Interviewer: The target is the E2 ubiquitin-conjugating protein Mms2 from Coemansia.

Target sequence: MAKVPRNFRLLDELEKSEKGASDGSCTYGLERPEDDIFMVNWVGSILGPHNSLFQNRIYTLKLTCGENYPEVPPTVVFVTKINLGTVVGPDGTVDPKQLDVLNRWEPTSSHTLQSVLSGLRSLMSKDPYRKIPQPEEGSTYPAKKPDAAAACK

Starting minibinder: MSEEERKERFYAQLLRIAVGIFEEFGEEYSDEYLEYLADMIRRFIKKAPNEKYREEREKGQEVIERIERRL

The predicted pose of the binder on its target:
Amino acid sequence: MAKVPRNFRLLDELEKSEKGASDGSCTYGLERPEDDIFMVNWVGSILGPHNSLFQNRIYTLKLTCGENYPEVPPTVVFVTKINLGTVVGPDGTVDPKQLDVLNRWEPTSSHTLQSVLSGLRSLMSKDPYRKIPQPEEGSTYPAKKPDAAAACK
Amino acid sequence: MSEEERKERFYAQLLRIAVGIFEEFGEEYSDEYLEYLADMIRRFIKKAPNEKYREEREKGQEVIERIERRL
Repeated sequence: MAKVPRNFRLLDELEKSEKGASDGSCTYGLERPEDDIFMVNWVGSILGPHNSLFQNRIYTLKLTCGENYPEVPPTVVFVTKINLGTVVGPDGTVDPKQLDVLNRWEPTSSHTLQSVLSGLRSLMSKDPYRKIPQPEEGSTYPAKKPDAAAACK
Repeated sequence: MSEEERKERFYAQLLRIAVGIFEEFGEEYSDEYLEYLADMIRRFIKKAPNEKYREEREKGQEVIERIERRL
């Protein structure tokens, strides 16, 4: 298959988001589908894996696909506070060098928004992360991020 | 709202986005990209058959016809 434009890749990812992860462990979609025809601002959720200190918690994230997606990976920021050691910084931002799918990002059909969420959940299920004490359930990072849609124009 | 209704609403949203992409960039796309977009729109139309989404389907069908005339 020849490579497709950014918008077609994201429209395909949006269509696939209806099914999400088949076990319901991760979901994603547009934050404002009525207004965001360029599919810049996404919201995701991760169900904390079993046998971890994340268990029975839902983590909400923002994913931003800039104008150079998929050549450039999405930026990923947790809304729900989480302790993943140095993988997630003090403002909730995921360090792309510490998540394999982001660190080795390729603009291919296998590196997608779904794979980013699945990769994060995989980290949460493994030592040492699964045993790290977590912030109060439901606590969130401060919402002071710039509008990502403006950055994409 | 039933699961079927949620799925149809979802595909109506996809259809609106696809039409919007064509309106914004359609003149700039190659024939291959226009065919790809038309195929997506055809699929989305089929997935949102309810009467409440007739306007969305009609706009999608209009886009398909405009693409076919360019090819």

Designer: All structures and binding effects here are computed by a prediction model, not measured in a laboratory.

Interviewer: What does L14E do in the binder's first helix?

Designer: Predicted affinity is far lower. The binder's leucine rests against target Leu14 and Glu15. Glutamate keeps those contacts and hydrogen-bonds to Glu15's backbone, but placing like charges together beside a hydrophobic patch probably costs more than that bond returns.

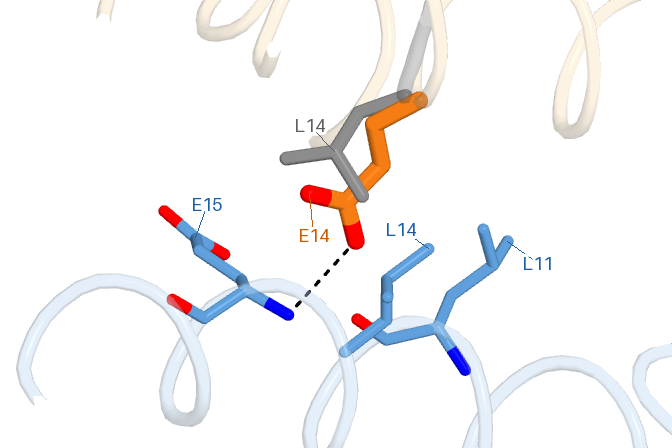
L14E near target Leu11, Leu14 and Glu15, with the old side chain gray, the new one orange and target residues blue. Dashes in these pictures mark polar contacts in a single prediction; the text goes by what most predictions agree on, which may be fewer bonds.

Interviewer: And E24R, farther along that helix?

Designer: The prediction is essentially unchanged, so Glu24 stays. Glutamate lies against target Phe38, whereas arginine only grazes Ile37 and Phe38. The sign of the charge seems to matter little here.

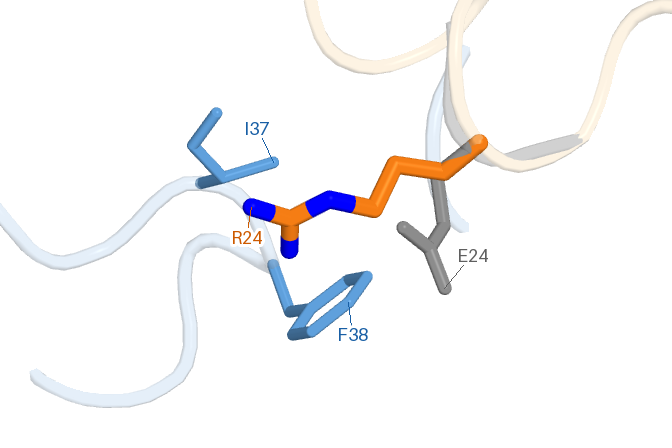
E24R with target Ile37 and Phe38.

Interviewer: What about L14P?

Designer: It comes out far behind in the prediction. Proline still touches target Leu14 but loses Glu15, and binder Tyr11 loses its hydrogen bond to Glu15. Lacking a backbone NH, proline may also distort the helix.

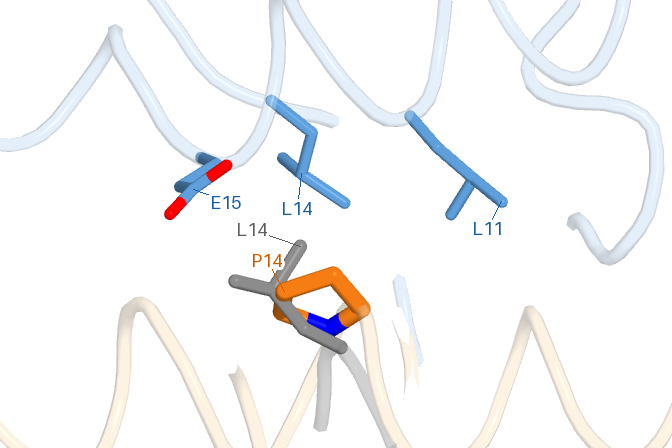
L14P with target Leu11, Leu14 and Glu15.

Interviewer: How do Y36F and R43K fare together in the second helix?

Designer: The modelled interaction gets weaker. Phenylalanine keeps tyrosine's contact with target Phe8 but loses Val4, while lysine preserves arginine's salt bridge to target Glu15. That hints at position 36, though the pair cannot separate the effects.

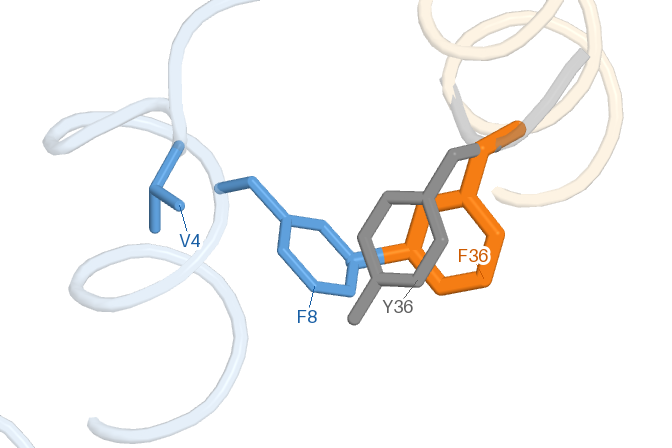
Y36F with target Val4 and Phe8.

Interviewer: What happens with F10H, in the first helix?

Designer: It comes out ahead in the prediction and becomes the working design. Phenylalanine lies against target Leu14, Glu15 and Glu18. Histidine keeps Leu14 and Glu18 and adds a hydrogen bond to Leu14's backbone. A smaller, polar ring plausibly suits this partly charged surface.

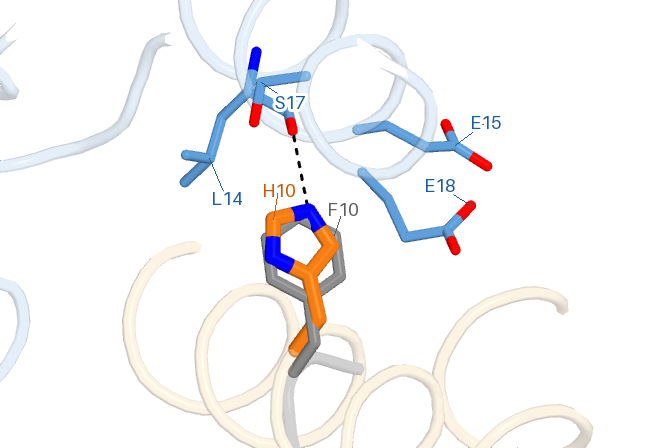
F10H with target Leu14, Glu15, Ser17 and Glu18.

Interviewer: And histidine nearby, with L14H?

Designer: That design is much less likely to bind, by the model. Where leucine met target Leu14 and Glu15, there are no reliable contacts to read, because the binder's placement becomes uncertain. A flat, polar ring may be a poor substitute for leucine's nonpolar branches.

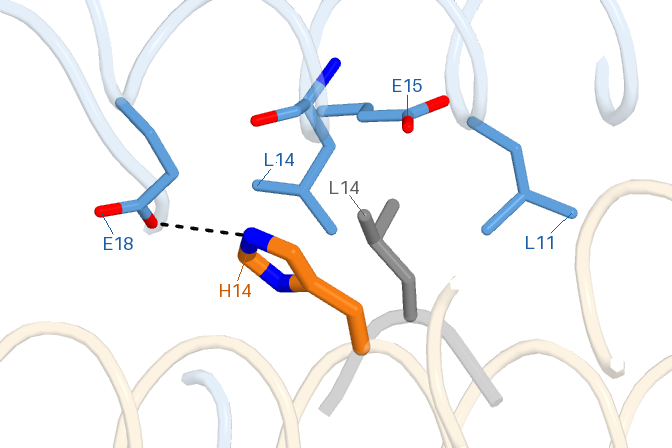
L14H with target Leu11, Leu14, Glu15 and Glu18.

Interviewer: What about I17L in the first helix, with Y29L in the connecting loop?

Designer: The pair is far inferior by the score. Binder Leu17 touches target Leu11, Ile37 and Met39, just as isoleucine does. Position 29 trades target Phe8 for Val4, and binder Tyr33 loses target Pro5. Losing aromatic packing could be costly, but so could reshaping position 17.

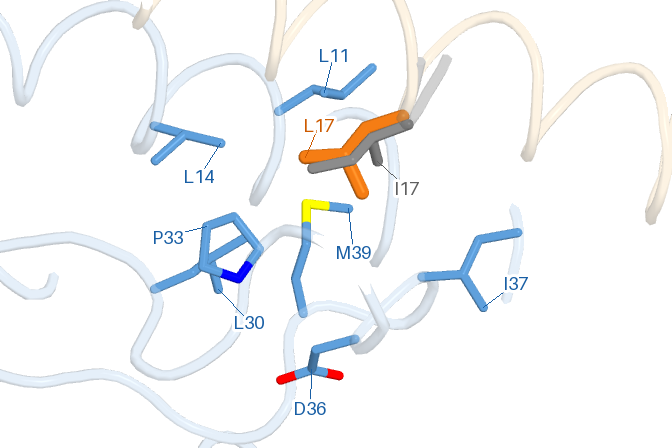
I17L with target Leu11, Ile37, Met39 and their neighbours.

Interviewer: How does the second helix take E32N with R43K?

Designer: Predicted affinity holds about level, and neither is kept. Binder Glu32 only brushes target Ala2, and asparagine finds no lasting partner. Lysine again maintains the salt bridge to target Glu15, suggesting that either positive residue can serve.

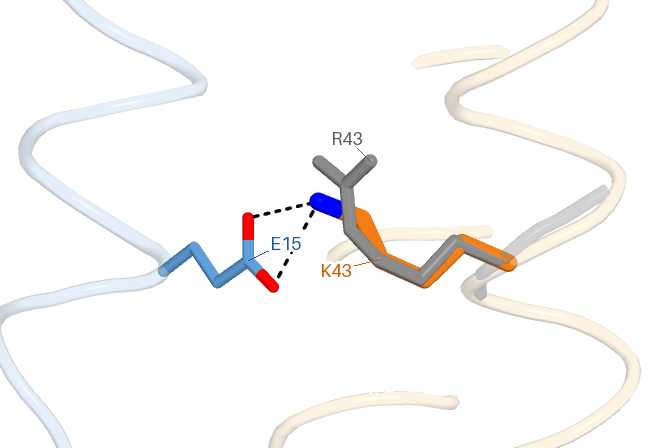
R43K with target Glu15.

Interviewer: What does I17Y do?

Designer: The modelled interaction gets much weaker. Tyrosine keeps target Ile37 and Met39, reaches Leu30 and hydrogen-bonds to the backbones of Pro33 and Asp36. However, it gives up Leu11, while binder Gln13 and Glu24 lose target Pro33 and Phe38. The larger ring may disrupt isoleucine's fit despite its extra contacts.

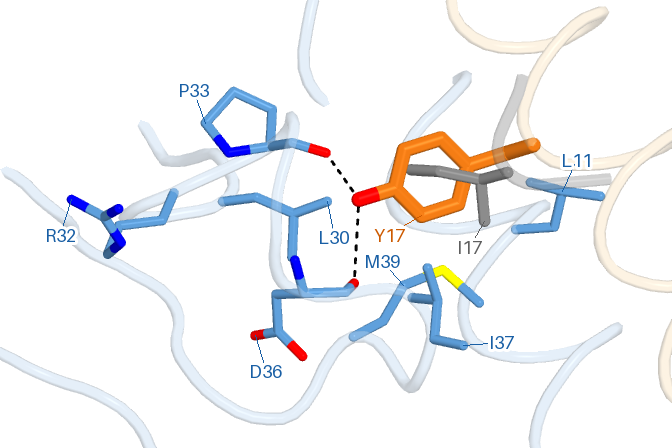
I17Y with target residues including Leu11, Leu30, Pro33, Asp36, Ile37 and Met39.

Interviewer: And H10Y?

Designer: It falls behind the working design in the prediction. Tyrosine retains histidine's contacts with target Leu14 and Glu18, including the backbone hydrogen bond, and adds a bond to Ser17. Those contacts don't explain the decline, although phenylalanine also trails histidine, so size may matter.

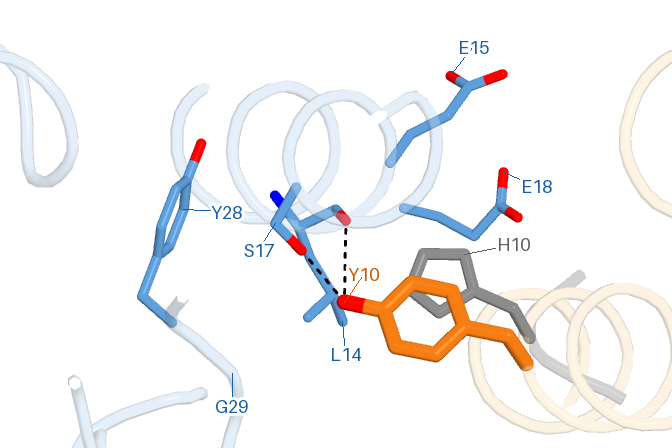
H10Y with target Leu14, Ser17, Glu18 and nearby residues.

Interviewer: Next, Y11N and I21E, both in the first helix?

Designer: Predicted affinity is much lower. Asparagine loses tyrosine's packing and hydrogen bond with target Glu15. Glutamate at 21 hydrogen-bonds to target Asn7 but abandons isoleucine's hydrophobic contact with Leu11. Either loss could be responsible.

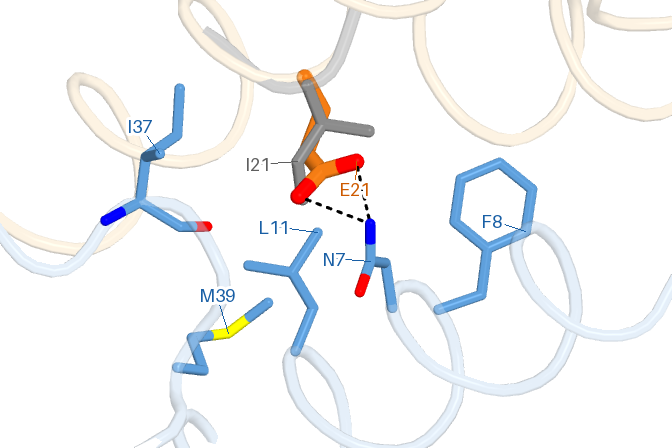
I21E with target Asn7, Phe8, Leu11, Ile37 and Met39.

Interviewer: What comes of L14V?

Designer: It is inferior by the score, though less severely than the other substitutions there. Valine keeps target Leu14 but no longer reaches Glu15, and binder Ala18 settles against target Leu11. Staying hydrophobic probably helps, but leucine's length appears to count too.

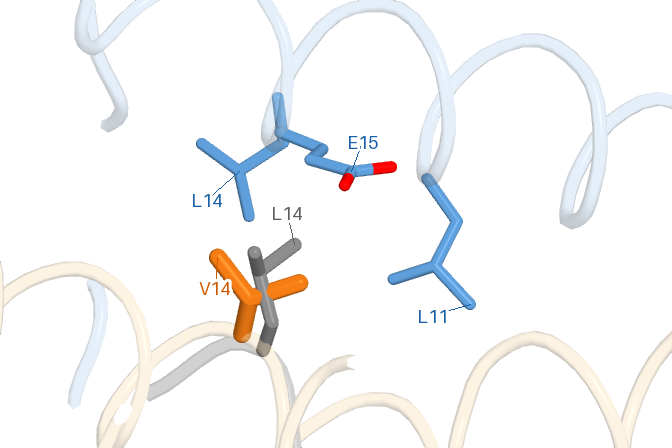
L14V with target Leu11, Leu14 and Glu15.

Interviewer: How about R43Y?

Designer: By the model, this design is less likely to bind. Arginine's salt bridge to target Glu15 gives way to a glancing contact from uncharged tyrosine. Together with the lysine variants, this suggests that position 43 benefits from positive charge.

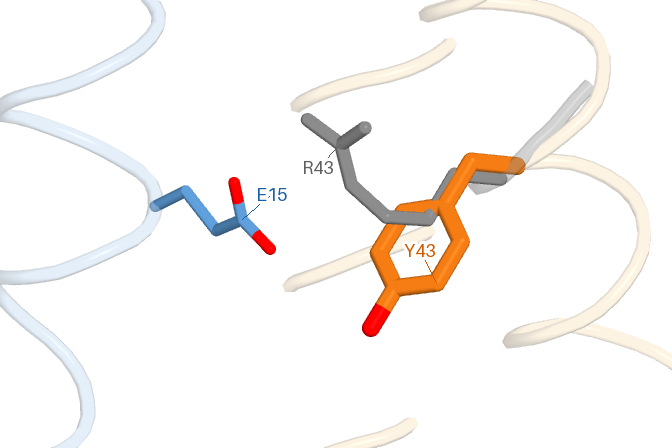
R43Y with target Glu15.

Interviewer: What about H10Q with Y33D, one in each helix?

Designer: The modelled interaction is about as strong as before, so the working design stands. Glutamine keeps the bond to target Leu14's backbone and adds one to Ser17, but loses histidine's packing. Aspartate at 33 stays against target Pro5 and Phe8 without tyrosine's bond to the Lys3 backbone. Gains and losses may cancel.

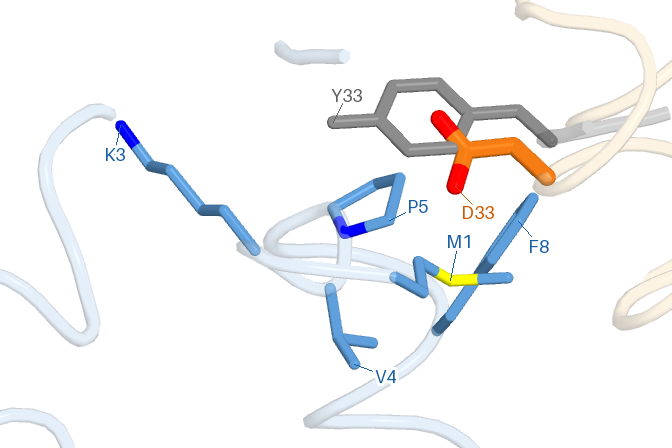
Y33D with target Met1, Lys3, Val4, Pro5 and Phe8.

Interviewer: And Q13M in the first helix, with Y33E?

Designer: Predicted affinity is higher, and both join His10 in the working design. Methionine keeps glutamine's contact with target Pro33 and extends its nonpolar chain to Leu14. Glutamate at 33 retains target Pro5 and Phe8, trading the Lys3 bond for contact with Met1 and a salt bridge to Lys153. Binder Phe25 and Glu28 also engage the target's C-terminal tail. Either substitution, or both, could account for the gain.

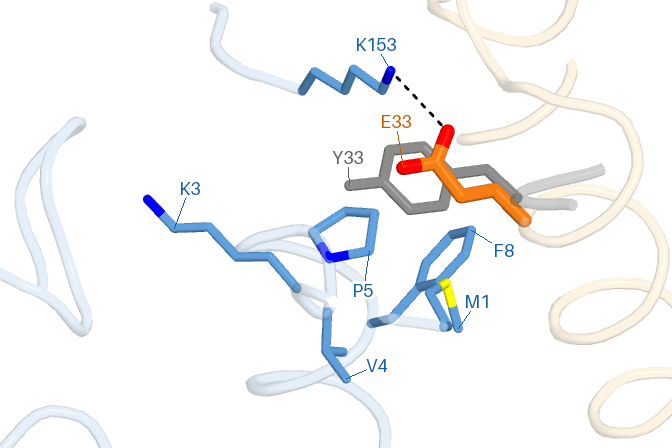
Y33E with target Met1, Lys3, Val4, Pro5, Phe8 and Lys153.

Interviewer: What do E32D and Y36H do?

Designer: The pair comes out roughly even in the prediction and is not kept. The shorter aspartate loses glutamate's hold on target Met1. Histidine keeps target Phe8 but drops tyrosine's contact with Met1 and hydrogen bond to Asp12. Those lost contacts appear to contribute little.

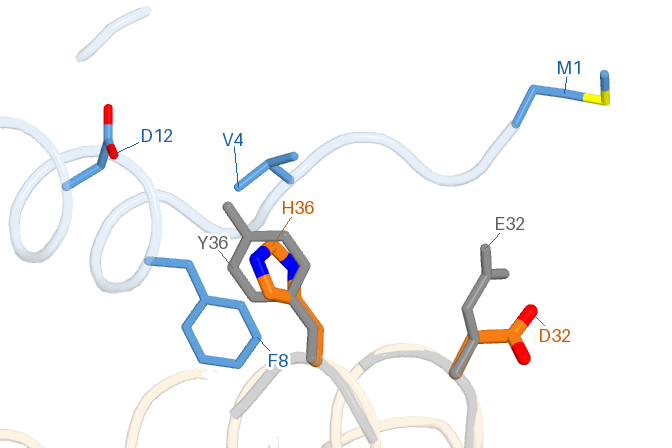
Y36H and E32D with target Met1, Val4, Phe8 and Asp12.

Interviewer: How does A18W, in the first helix, fare with Y36E?

Designer: Predicted affinity is far lower, and the model cannot place the binder reliably. Ala18 sits just within reach of target Leu11, where tryptophan may be too bulky. Glutamate at 36 removes a ring from target Phe8 and could repel Asp12. Both explanations are tentative.

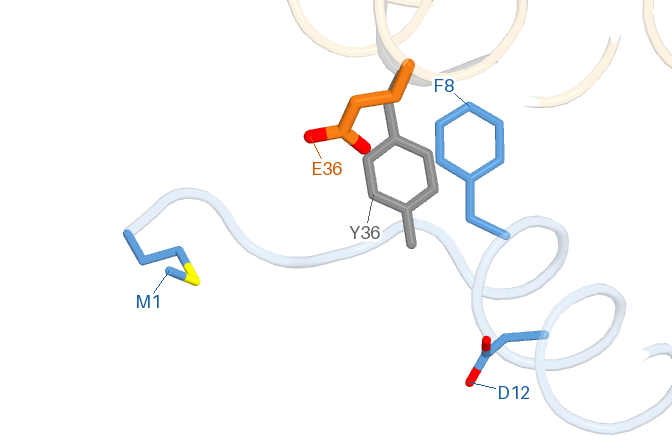
Y36E with target Met1, Phe8 and Asp12.

Interviewer: And L14E combined with A18Y?

Designer: That design lands far behind in the prediction. Tyrosine at 18 meets target Leu11 more fully than alanine, and glutamate still touches target Leu14 and Glu15. But binder Tyr11 loses Glu15, and His10 loses its packing against target Leu14. L14E alone does heavy damage in the earlier design, so this says little about tyrosine.

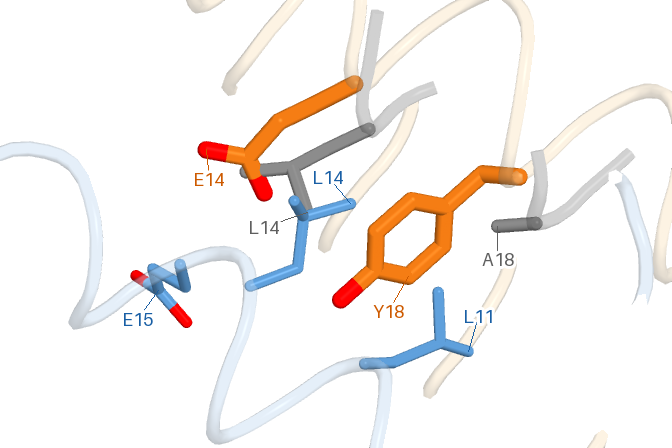
L14E and A18Y with target Leu11, Leu14 and Glu15.

Interviewer: What about E28Q, at the end of the first helix?

Designer: Predicted affinity hardly moves, and Glu28 stays. Both residues hydrogen-bond to target Lys153 through the binder's backbone, which probably explains why the side chain's charge makes little difference.

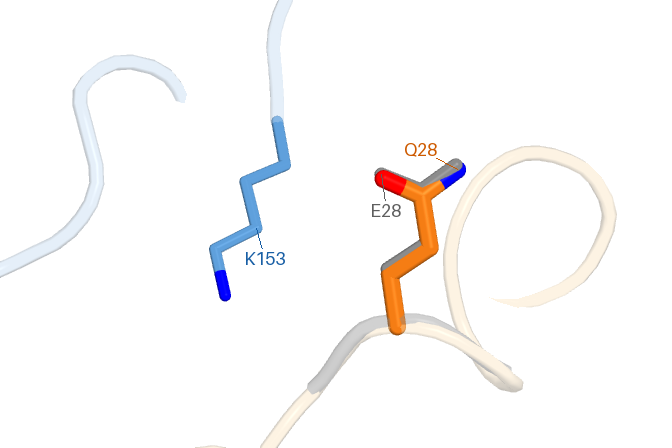
E28Q with target Lys153.

Interviewer: Which design is best overall?

Designer: The one carrying F10H, Q13M and Y33E. It is superior to the start by the score, and its interface is modelled with confidence.

Final sequence: MSEEERKERHYAMLLRIAVGIFEEFGEEYSDEELEYLADMIRRFIKKAPNEKYREEREKGQEVIERIERRL

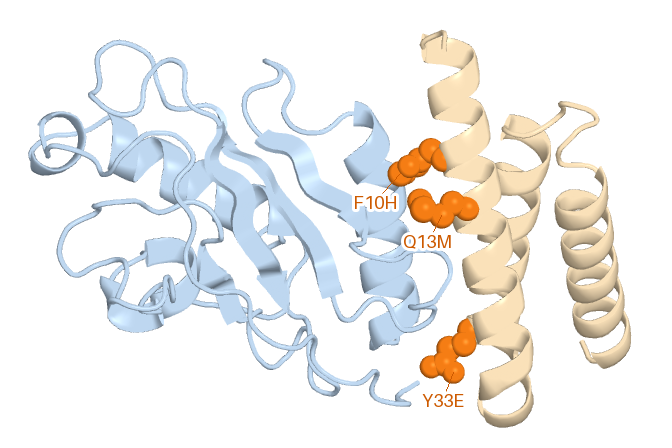
The final complex, with the target pale blue, the binder pale orange and side chains that differ from the start as orange spheres.

Interviewer: So what does this target want from a binder?

Designer: The predictions favor a close hydrophobic fit along the target helix bearing Phe8, Leu11 and Leu14. Binder Leu14 outperforms every replacement tried, and Ile17 suits the patch formed by target Leu11, Ile37 and Met39. Binder Ile21 and Met40 also cover target Leu11, while Tyr29, Leu37, Met40 and a ring at 36 surround target Phe8, though their individual contributions are untested.

Around that core, the model favors histidine at binder position 10 and a positive residue at 43 facing target Glu15, which also hydrogen-bonds to binder Tyr11. Met13 and Glu33 are favored as a pair, reaching target Leu14 and Lys153 respectively. Binder positions 24, 28 and 32 look tolerant.

The predictions argue against charged, polar or shorter side chains or proline at binder position 14, tyrosine at 17, larger rings at 10 and losing the charge at 43. Added hydrogen bonds do not improve predicted binding in the designs where they come at the cost of the hydrophobic fit.